# Substitutions in a minibinder against quinol monooxygenase YgiN

The target was quinol monooxygenase YgiN from Weissella soli.

Target sequence: MSSIMYLIETTVKEENKAAALELIDRLVESTKKEAGAVDYHWSINGDKINIIEHYADNVATKLHLDGFAVNFGEDFSNLFDVHSCTVYGDPNAEVKEILDGFGAVYMTTVNGFVNSK

Starting binder sequence: NKEELKEELEKAGSDLEALKKVAKKLKDPFYRMMILIIIEYALEEGTDSSPLIRRLILKAINQ

Computed backbone of the complex, before any changes:
Amino acid sequence: MSSIMYLIETTVKEENKAAALELIDRLVESTKKEAGAVDYHWSINGDKINIIEHYADNVATKLHLDGFAVNFGEDFSNLFDVHSCTVYGDPNAEVKEILDGFGAVYMTTVNGFVNSK
Amino acid sequence: NKEELKEELEKAGSDLEALKKVAKKLKDPFYRMMILIIIEYALEEGTDSSPLIRRLILKAINQ
């Protein structure tokens, strides 16, 4: 299975919320342009902001992670506190090294499907 | 130790390989990996990102 999906769980302090929402808009617009970005979804409940991400393969995942770090990483680190990263898929060694650096926990796929569009 | 890392950061200057060695010693895993990605990108592209990298490392040392 080539799809790599992950859930990022964060909190955002109230004083940072307006800036965080603006950064989310920029991140969505940038990620939407990535050919292998399948789903990129930010959701909020109080001070919790979670991100559900889905990339077509290892190349697409690496492209996103590199672009995120280079273009948005500083602003993201100033605004969000990341608490967990849960990965669904079997990333290659290169992608796994990056996700391990972010403290990822890996869930091995048992069964599932992705609808073609 | 924060003071030792700050001294190493000063000694590294703008040398990306030296900055990489400092970044690997950072304790915060999110900052560490983000900064290492930026360093590898700069090395591959030949981009002078040392001011950004130095700023991020210092922020990570101070938390």

All structures and outcomes here were predicted by a model rather than measured, and real binding may differ.

1. The first variant changed the binder's proline 29 to leucine and tyrosine 41 to phenylalanine. Pro29, in a loop, had grazed target Gly101, while Tyr41, on helix 3, had rested on target Val70. The calculation strongly disfavored the pair, so the starting sequence remained the working design. No reliable placement of the binder emerged, and neither substitution could be singled out.

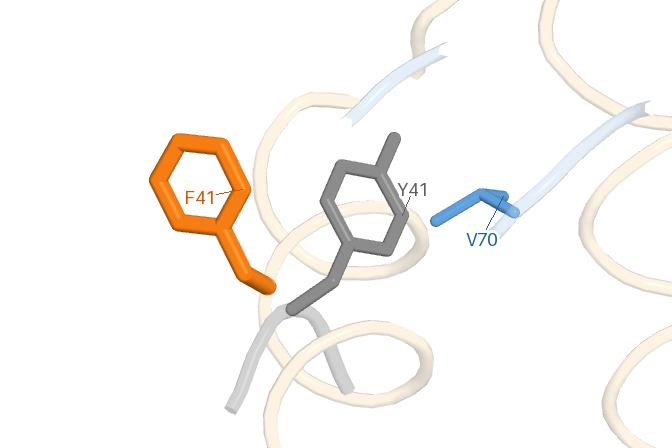
Tyrosine 41 to phenylalanine near target Val70, overlaid on the earlier pose, with the old side chain gray, the new one orange and target residues blue. Throughout, dashed lines are the polar contacts of just the one model drawn; the discussion ignores those that don't recur across predictions.

2. Next came phenylalanine 30 to glutamine, tyrosine 31 to glutamate and leucine 56 to phenylalanine. On helix 3, Phe30 had nestled among target Phe68, Phe76, Val82 and Phe102, and Tyr31 against target Ser77; Leu56, on helix 4, had touched target Glu74. Binding was predicted to diminish sharply. The complex was poorly defined, and putting a polar amide into an aromatic patch was one plausible cause.

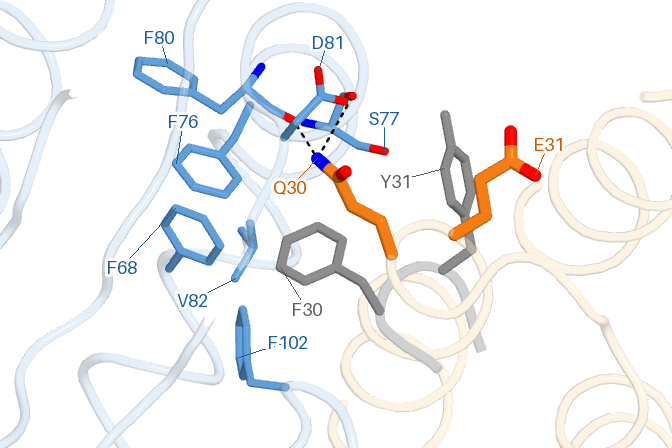
Phenylalanine 30 to glutamine and tyrosine 31 to glutamate, near target Phe68, Phe76, Ser77 and Phe102.

3. Isoleucine 37 to valine shortened a helix 3 side chain that had lain against target Asp66, Ala69 and Phe102. The calculation strongly favored it, and it became the working design. Val37 kept target Asp66 and Ala69 and exchanged Phe102 for Ile98. Target Ser77 gained packing from binder Phe30 and a hydrogen bond from binder Tyr31. Removing one carbon while staying hydrophobic probably let the helix seat better.

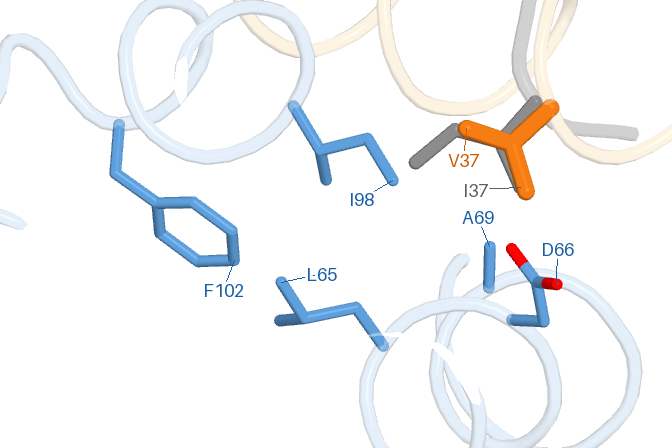
Isoleucine 37 to valine among target Leu65, Asp66, Ala69, Ile98 and Phe102.

4. Tyrosine 31 to leucine was paired with methionine 33 to threonine, also on helix 3. Tyr31 had hydrogen-bonded to target Ser77, and Met33 had covered target Ile98, Gly101 and Phe102. The pair was predicted to boost binding and was carried forward. Leu31 only brushed target Ser77, but Thr33 kept the methionine's partners and added a hydrogen bond to the backbone of target Gly101. That bond may have helped, although the substitutions were not separated and binder Phe30 also changed contacts.

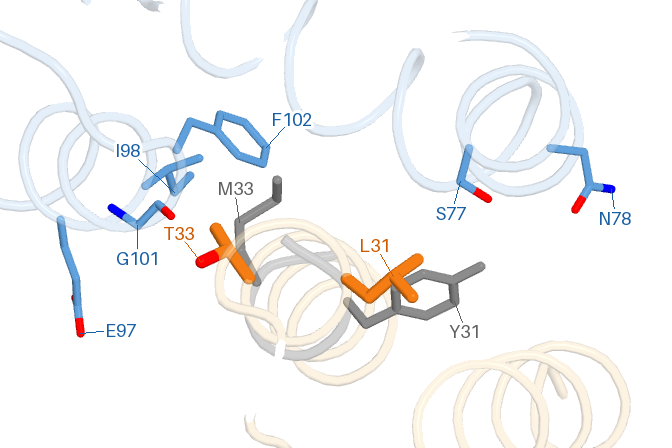
Methionine 33 to threonine and tyrosine 31 to leucine, with target Ser77, Ile98, Gly101 and Phe102.

5. On helix 4, arginine 55 to phenylalanine replaced a residue that had formed a salt bridge with target Glu74. This variant was heavily disfavored by the calculation. The model could not place it with confidence, plausibly because an aromatic ring offered the carboxylate no countercharge.

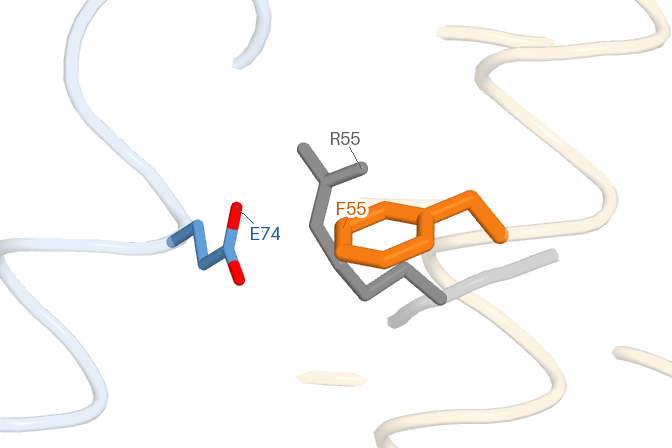
Arginine 55 to phenylalanine opposite target Glu74.

6. Leucine 31 to alanine and glutamate 44 to aspartate trimmed two helix 3 residues. Leu31 had lightly touched target Ser77, and Glu44 had sat near the similarly charged target Glu94. Predicted binding was greatly diminished. Neither new residue held a persistent contact, and binder Lys59 traded its hydrogen bond with target Ser77 for a salt bridge with target Glu74. These shifts did not readily explain so large a loss.

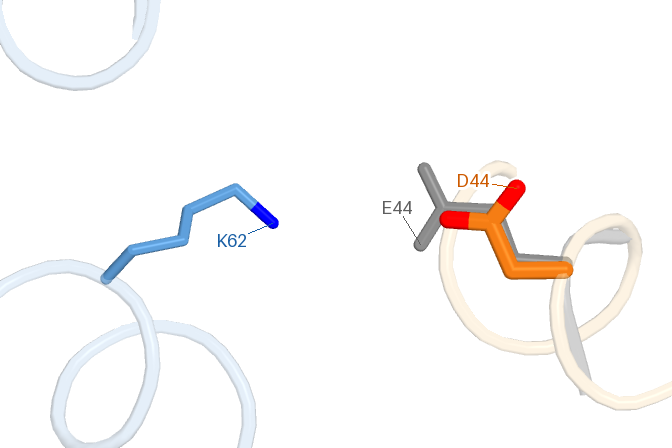
Glutamate 44 to aspartate, shown with target Lys62.

7. Isoleucine 61 to alanine altered a helix 4 position that had made no lasting contact with the target. The calculation was essentially indifferent, and the working design kept isoleucine. Ala61 also stayed clear of the target, which probably explained the tolerance.

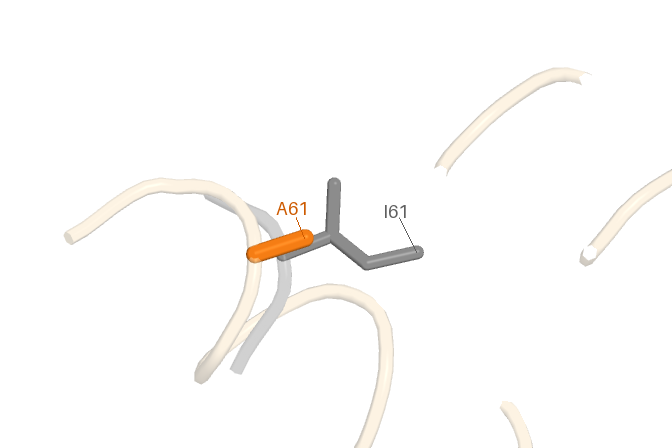
Isoleucine 61 to alanine, with no target residue near enough to draw.

8. Lysine 59 to aspartate reversed the charge of a helix 4 residue that had hydrogen-bonded to target Ser77 and Asn78. It was predicted to diminish binding severely. Asp59 lacked those bonds and lay near target Glu74, so charge repulsion likely compounded the loss of a long hydrogen-bond donor.

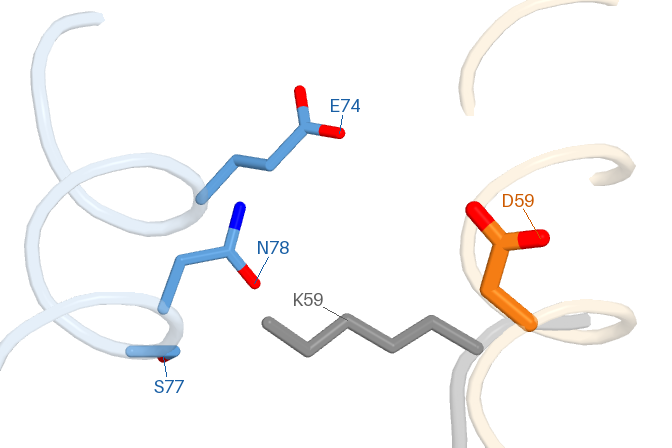
Lysine 59 to aspartate near target Glu74, Ser77 and Asn78.

9. This variant combined tyrosine 41 to phenylalanine, glutamate 44 to aspartate and arginine 55 to glutamate. Tyr41 had leaned on target Asp66 and Val70, Glu44 had neighbored target Glu94, and Arg55 had paired with target Glu74. The combination was strongly disfavored by the calculation. Phe41 preserved the ring's packing and Asp44 made no steady contact, but Glu55 set a negative charge beside target Glu74, and binder Lys59 abandoned its hydrogen bonds to pair with that same target residue. Given variant 5, losing Arg55 was the leading suspect.

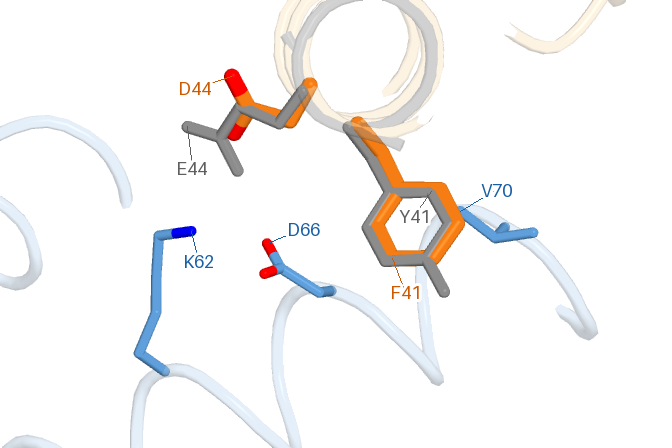
Tyrosine 41 to phenylalanine and glutamate 44 to aspartate, with target Lys62, Asp66 and Val70.

10. Glutamate 44 to alanine removed the binder carboxylate near target Glu94. Predicted binding hardly moved, and the substitution was not kept. Ala44 did not engage the target, and binder Thr33 lost its hydrogen bond to target Gly101. Either the repulsion had cost little, or its relief was offset by the lost bond.

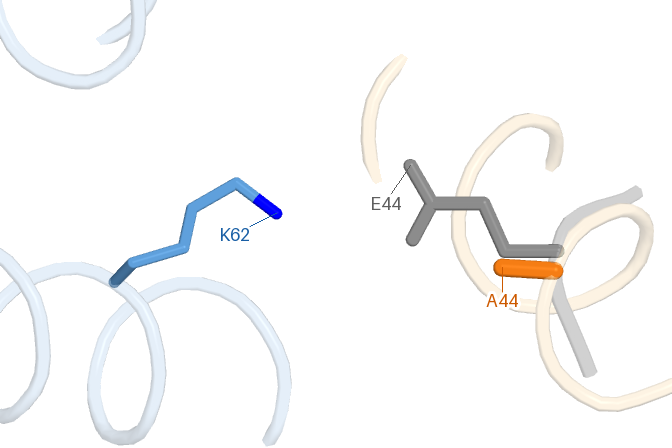
Glutamate 44 to alanine, shown with target Lys62.

11. Valine 37 to lysine changed the residue lying against target Ala69 and Ile98. The calculation disfavored it by a wide margin and gave no dependable pose. A long, charged side chain presumably could not fit a nonpolar site where even isoleucine had done worse than valine.

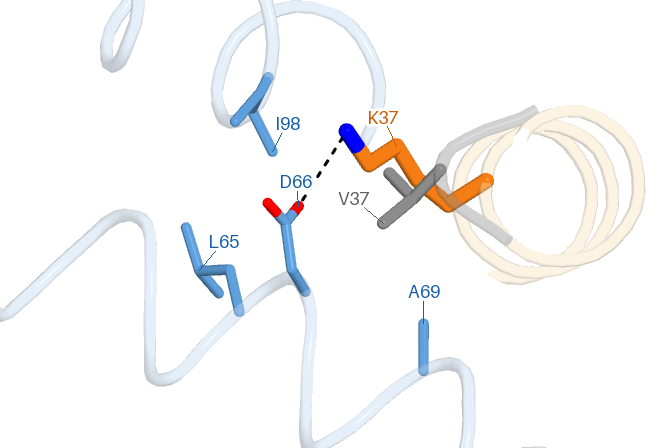
Valine 37 to lysine among target Leu65, Asp66, Ala69 and Ile98.

12. At the same contact with target Ala69 and Ile98, valine 37 to threonine exchanged a methyl group for a hydroxyl. Binding was predicted to diminish greatly. Thr37 kept target Ala69 but lost Ile98, and a new salt bridge from binder Glu44 to target Lys62 did not compensate. Since threonine and valine have nearly the same shape, the site appeared to need hydrophobicity as well as small size.

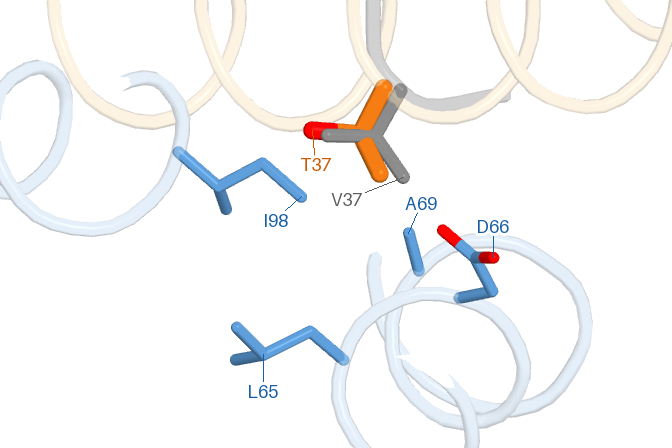
Valine 37 to threonine among target Leu65, Asp66, Ala69 and Ile98.

13. Serine 49 to leucine enlarged a loop residue that had lacked any stable target contact. This substitution was favored by the calculation and entered the working design. Leu49 reached target Val70, already contacted by binder Ile38 and Tyr41, and probably buried more of that nonpolar side chain.

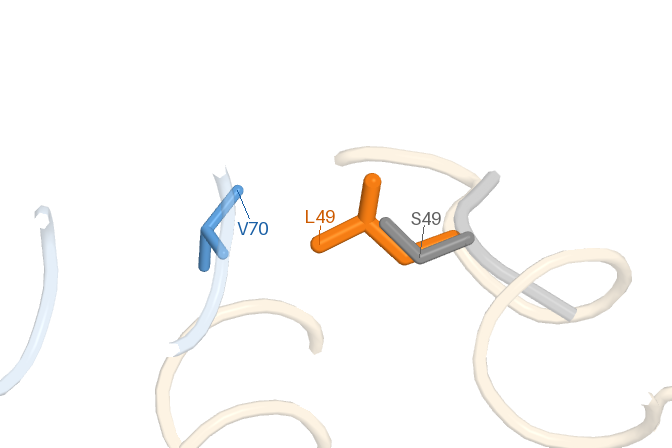
Serine 49 to leucine, shown with target Val70.

14. Proline 29 to glycine came with isoleucine 38 to valine. Pro29 had skimmed target Gly101, and Ile38, on helix 3, had rested on target Ala69 and Val70. The calculation showed no real preference, so neither was retained. Both new residues kept the old partners, and binder Phe30 and Met34 picked up target Phe68 without evident benefit.

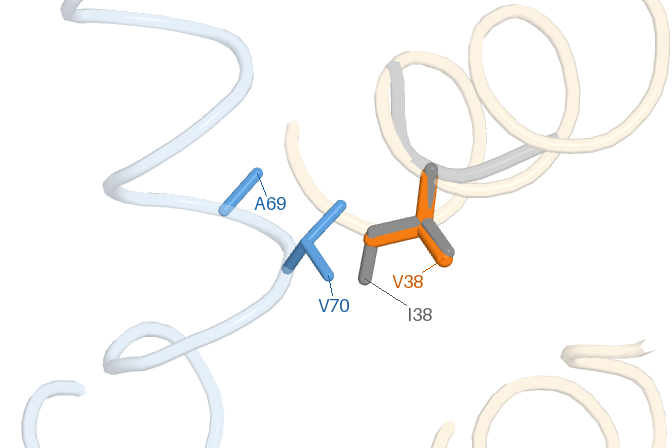
Isoleucine 38 to valine beside target Ala69 and Val70.

15. Glutamate 44 to aspartate was then made alone, shortening the acid near target Glu94. Predicted binding stayed about level, and the working design was unchanged. Asp44 had no regular partner, while binder Leu52 gained contact with target Glu74. This pointed to leucine 31 to alanine as the likelier culprit in variant 6, although the binder had since acquired Leu49.

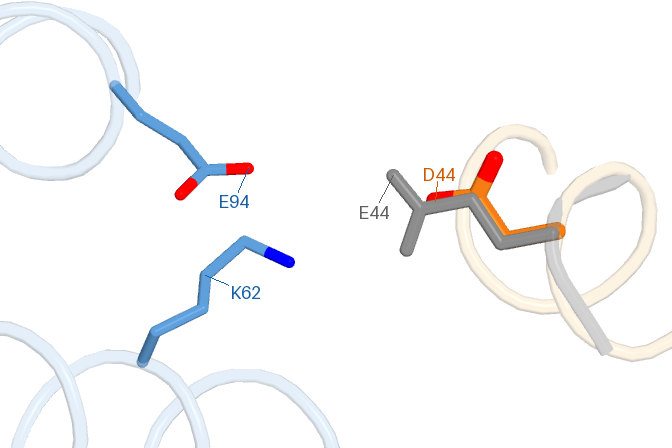
Glutamate 44 to aspartate, with target Lys62 and Glu94.

16. Phenylalanine 30 to tyrosine, threonine 33 to tyrosine and leucine 49 to isoleucine were made together. Phe30 had touched target Phe76, Val82 and Phe102; Thr33 had bonded to target Gly101 beside Ile98 and Phe102; and Leu49 had met target Val70. The set was predicted to diminish binding steeply. No trustworthy pose resulted. Crowding by a ring at position 33 or burial of a hydroxyl at position 30 could have contributed.

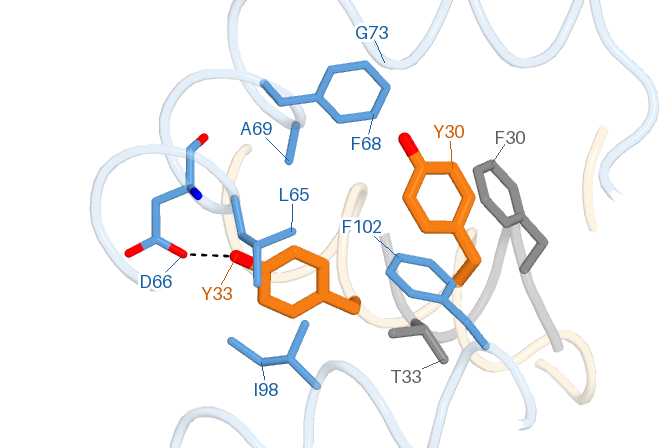
Threonine 33 to tyrosine and phenylalanine 30 to tyrosine, near target Phe68, Ala69, Ile98 and Phe102.

17. Another variant carried isoleucine 38 to alanine, tyrosine 41 to tryptophan and arginine 55 to phenylalanine. Ile38 had contacted target Ala69 and Val70, Tyr41 target Asp66 and Val70, and Arg55 target Glu74. The calculation strongly disfavored it and left the binder's position uncertain. Phenylalanine at 55 had done as much alone in variant 5, so little could be learned about the other substitutions.

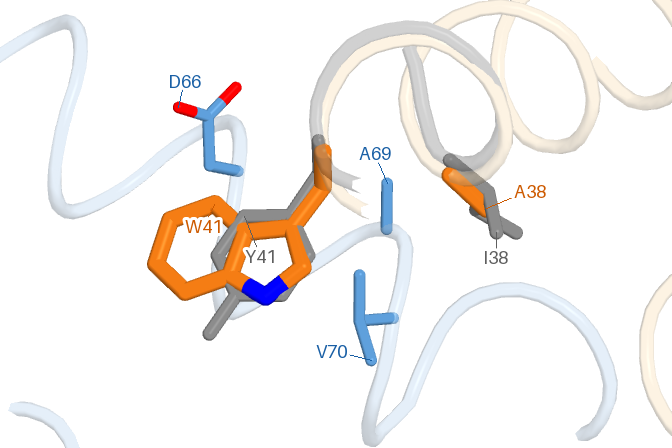
Tyrosine 41 to tryptophan and isoleucine 38 to alanine, with target Asp66, Ala69 and Val70.

18. Isoleucine 38 to phenylalanine, tyrosine 41 to serine and glutamate 44 to phenylalanine redistributed bulk along helix 3. Ile38 and Tyr41 had shared target Val70, and Glu44 had lain near target Glu94. Computed binding was much diminished, with no convincing arrangement of the complex. Crowding at 38 and loss of the ring at 41 were both possible causes.

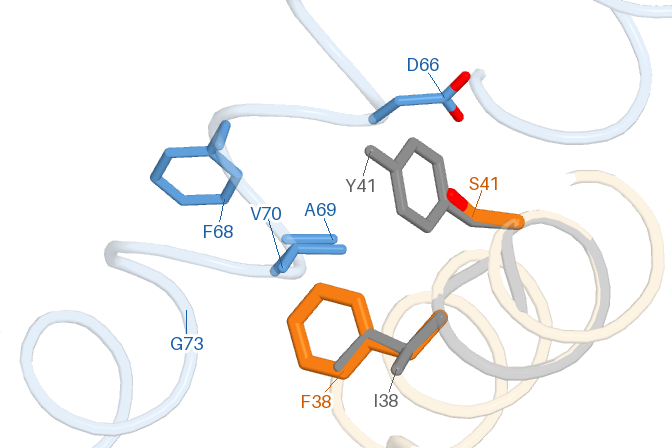
Isoleucine 38 to phenylalanine and tyrosine 41 to serine, overlaid on the earlier pose near target Asp66, Ala69 and Val70.

19. Proline 29 to glycine was combined with isoleucine 35 to alanine and glutamate 44 to lysine. Pro29 had just reached target Gly101, Ile35 on helix 3 had made no consistent contact, and Glu44 had been close to target Glu94. The variant was predicted to boost binding and became the working design. Gly29 still grazed target Gly101, and neither Ala35 nor Lys44 found a steady partner. Binder Phe30 gained target Phe68 and Ser77 but lost Val82, while binder Met34 exchanged target Gly73 for Phe68. Relief of repulsion or a small resettling of the helix may have helped, but no single substitution could be credited.

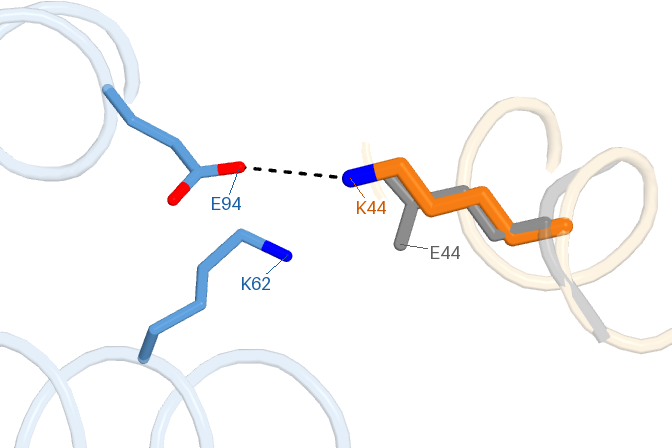
Glutamate 44 to lysine, with target Lys62 and Glu94.

Variant 19 was the best design overall, strongly favored by the calculation over the start and modelled with a confident interface. It differed from the start by Gly29, Leu31, Thr33, Ala35, Val37, Lys44 and Leu49.

Final binder sequence: NKEELKEELEKAGSDLEALKKVAKKLKDGFLRTMALVIIEYALKEGTDLSPLIRRLILKAINQ

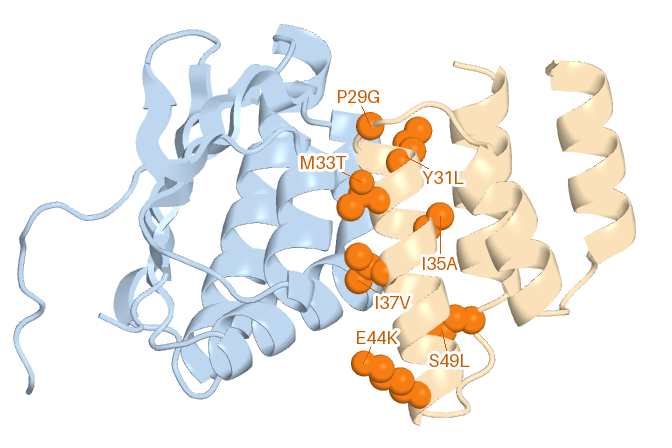
The final complex, with the target pale blue, the binder pale orange and side chains that differ from the start as orange spheres.

Against this target, the predictions favored a largely hydrophobic face on binder helix 3. Phe30 met the target's Phe68, Phe76 and Phe102, with binder Met34 alongside, and compact Thr33 hydrogen-bonded to the backbone of target Gly101. Binder position 37 gave the clearest lesson: the site at target Ala69 and Ile98 preferred small, nonpolar valine to isoleucine, threonine or lysine. Around target Val70, the favored cover was aliphatic at binder positions 38 and 49 and aromatic at 41.

On binder helix 4, the predictions favored long, positive side chains, with Arg55 pairing with target Glu74 and Lys59 reaching target Ser77 and Asn78. Binder positions 44 and 61 were more forgiving. The changes to avoid, by these calculations, were acids near target Glu74, loss of Arg55, and extra bulk or polarity at 37. Less certainly, since they came with other substitutions, so were a polar group at 30, alanine at 31 and a large ring at 33.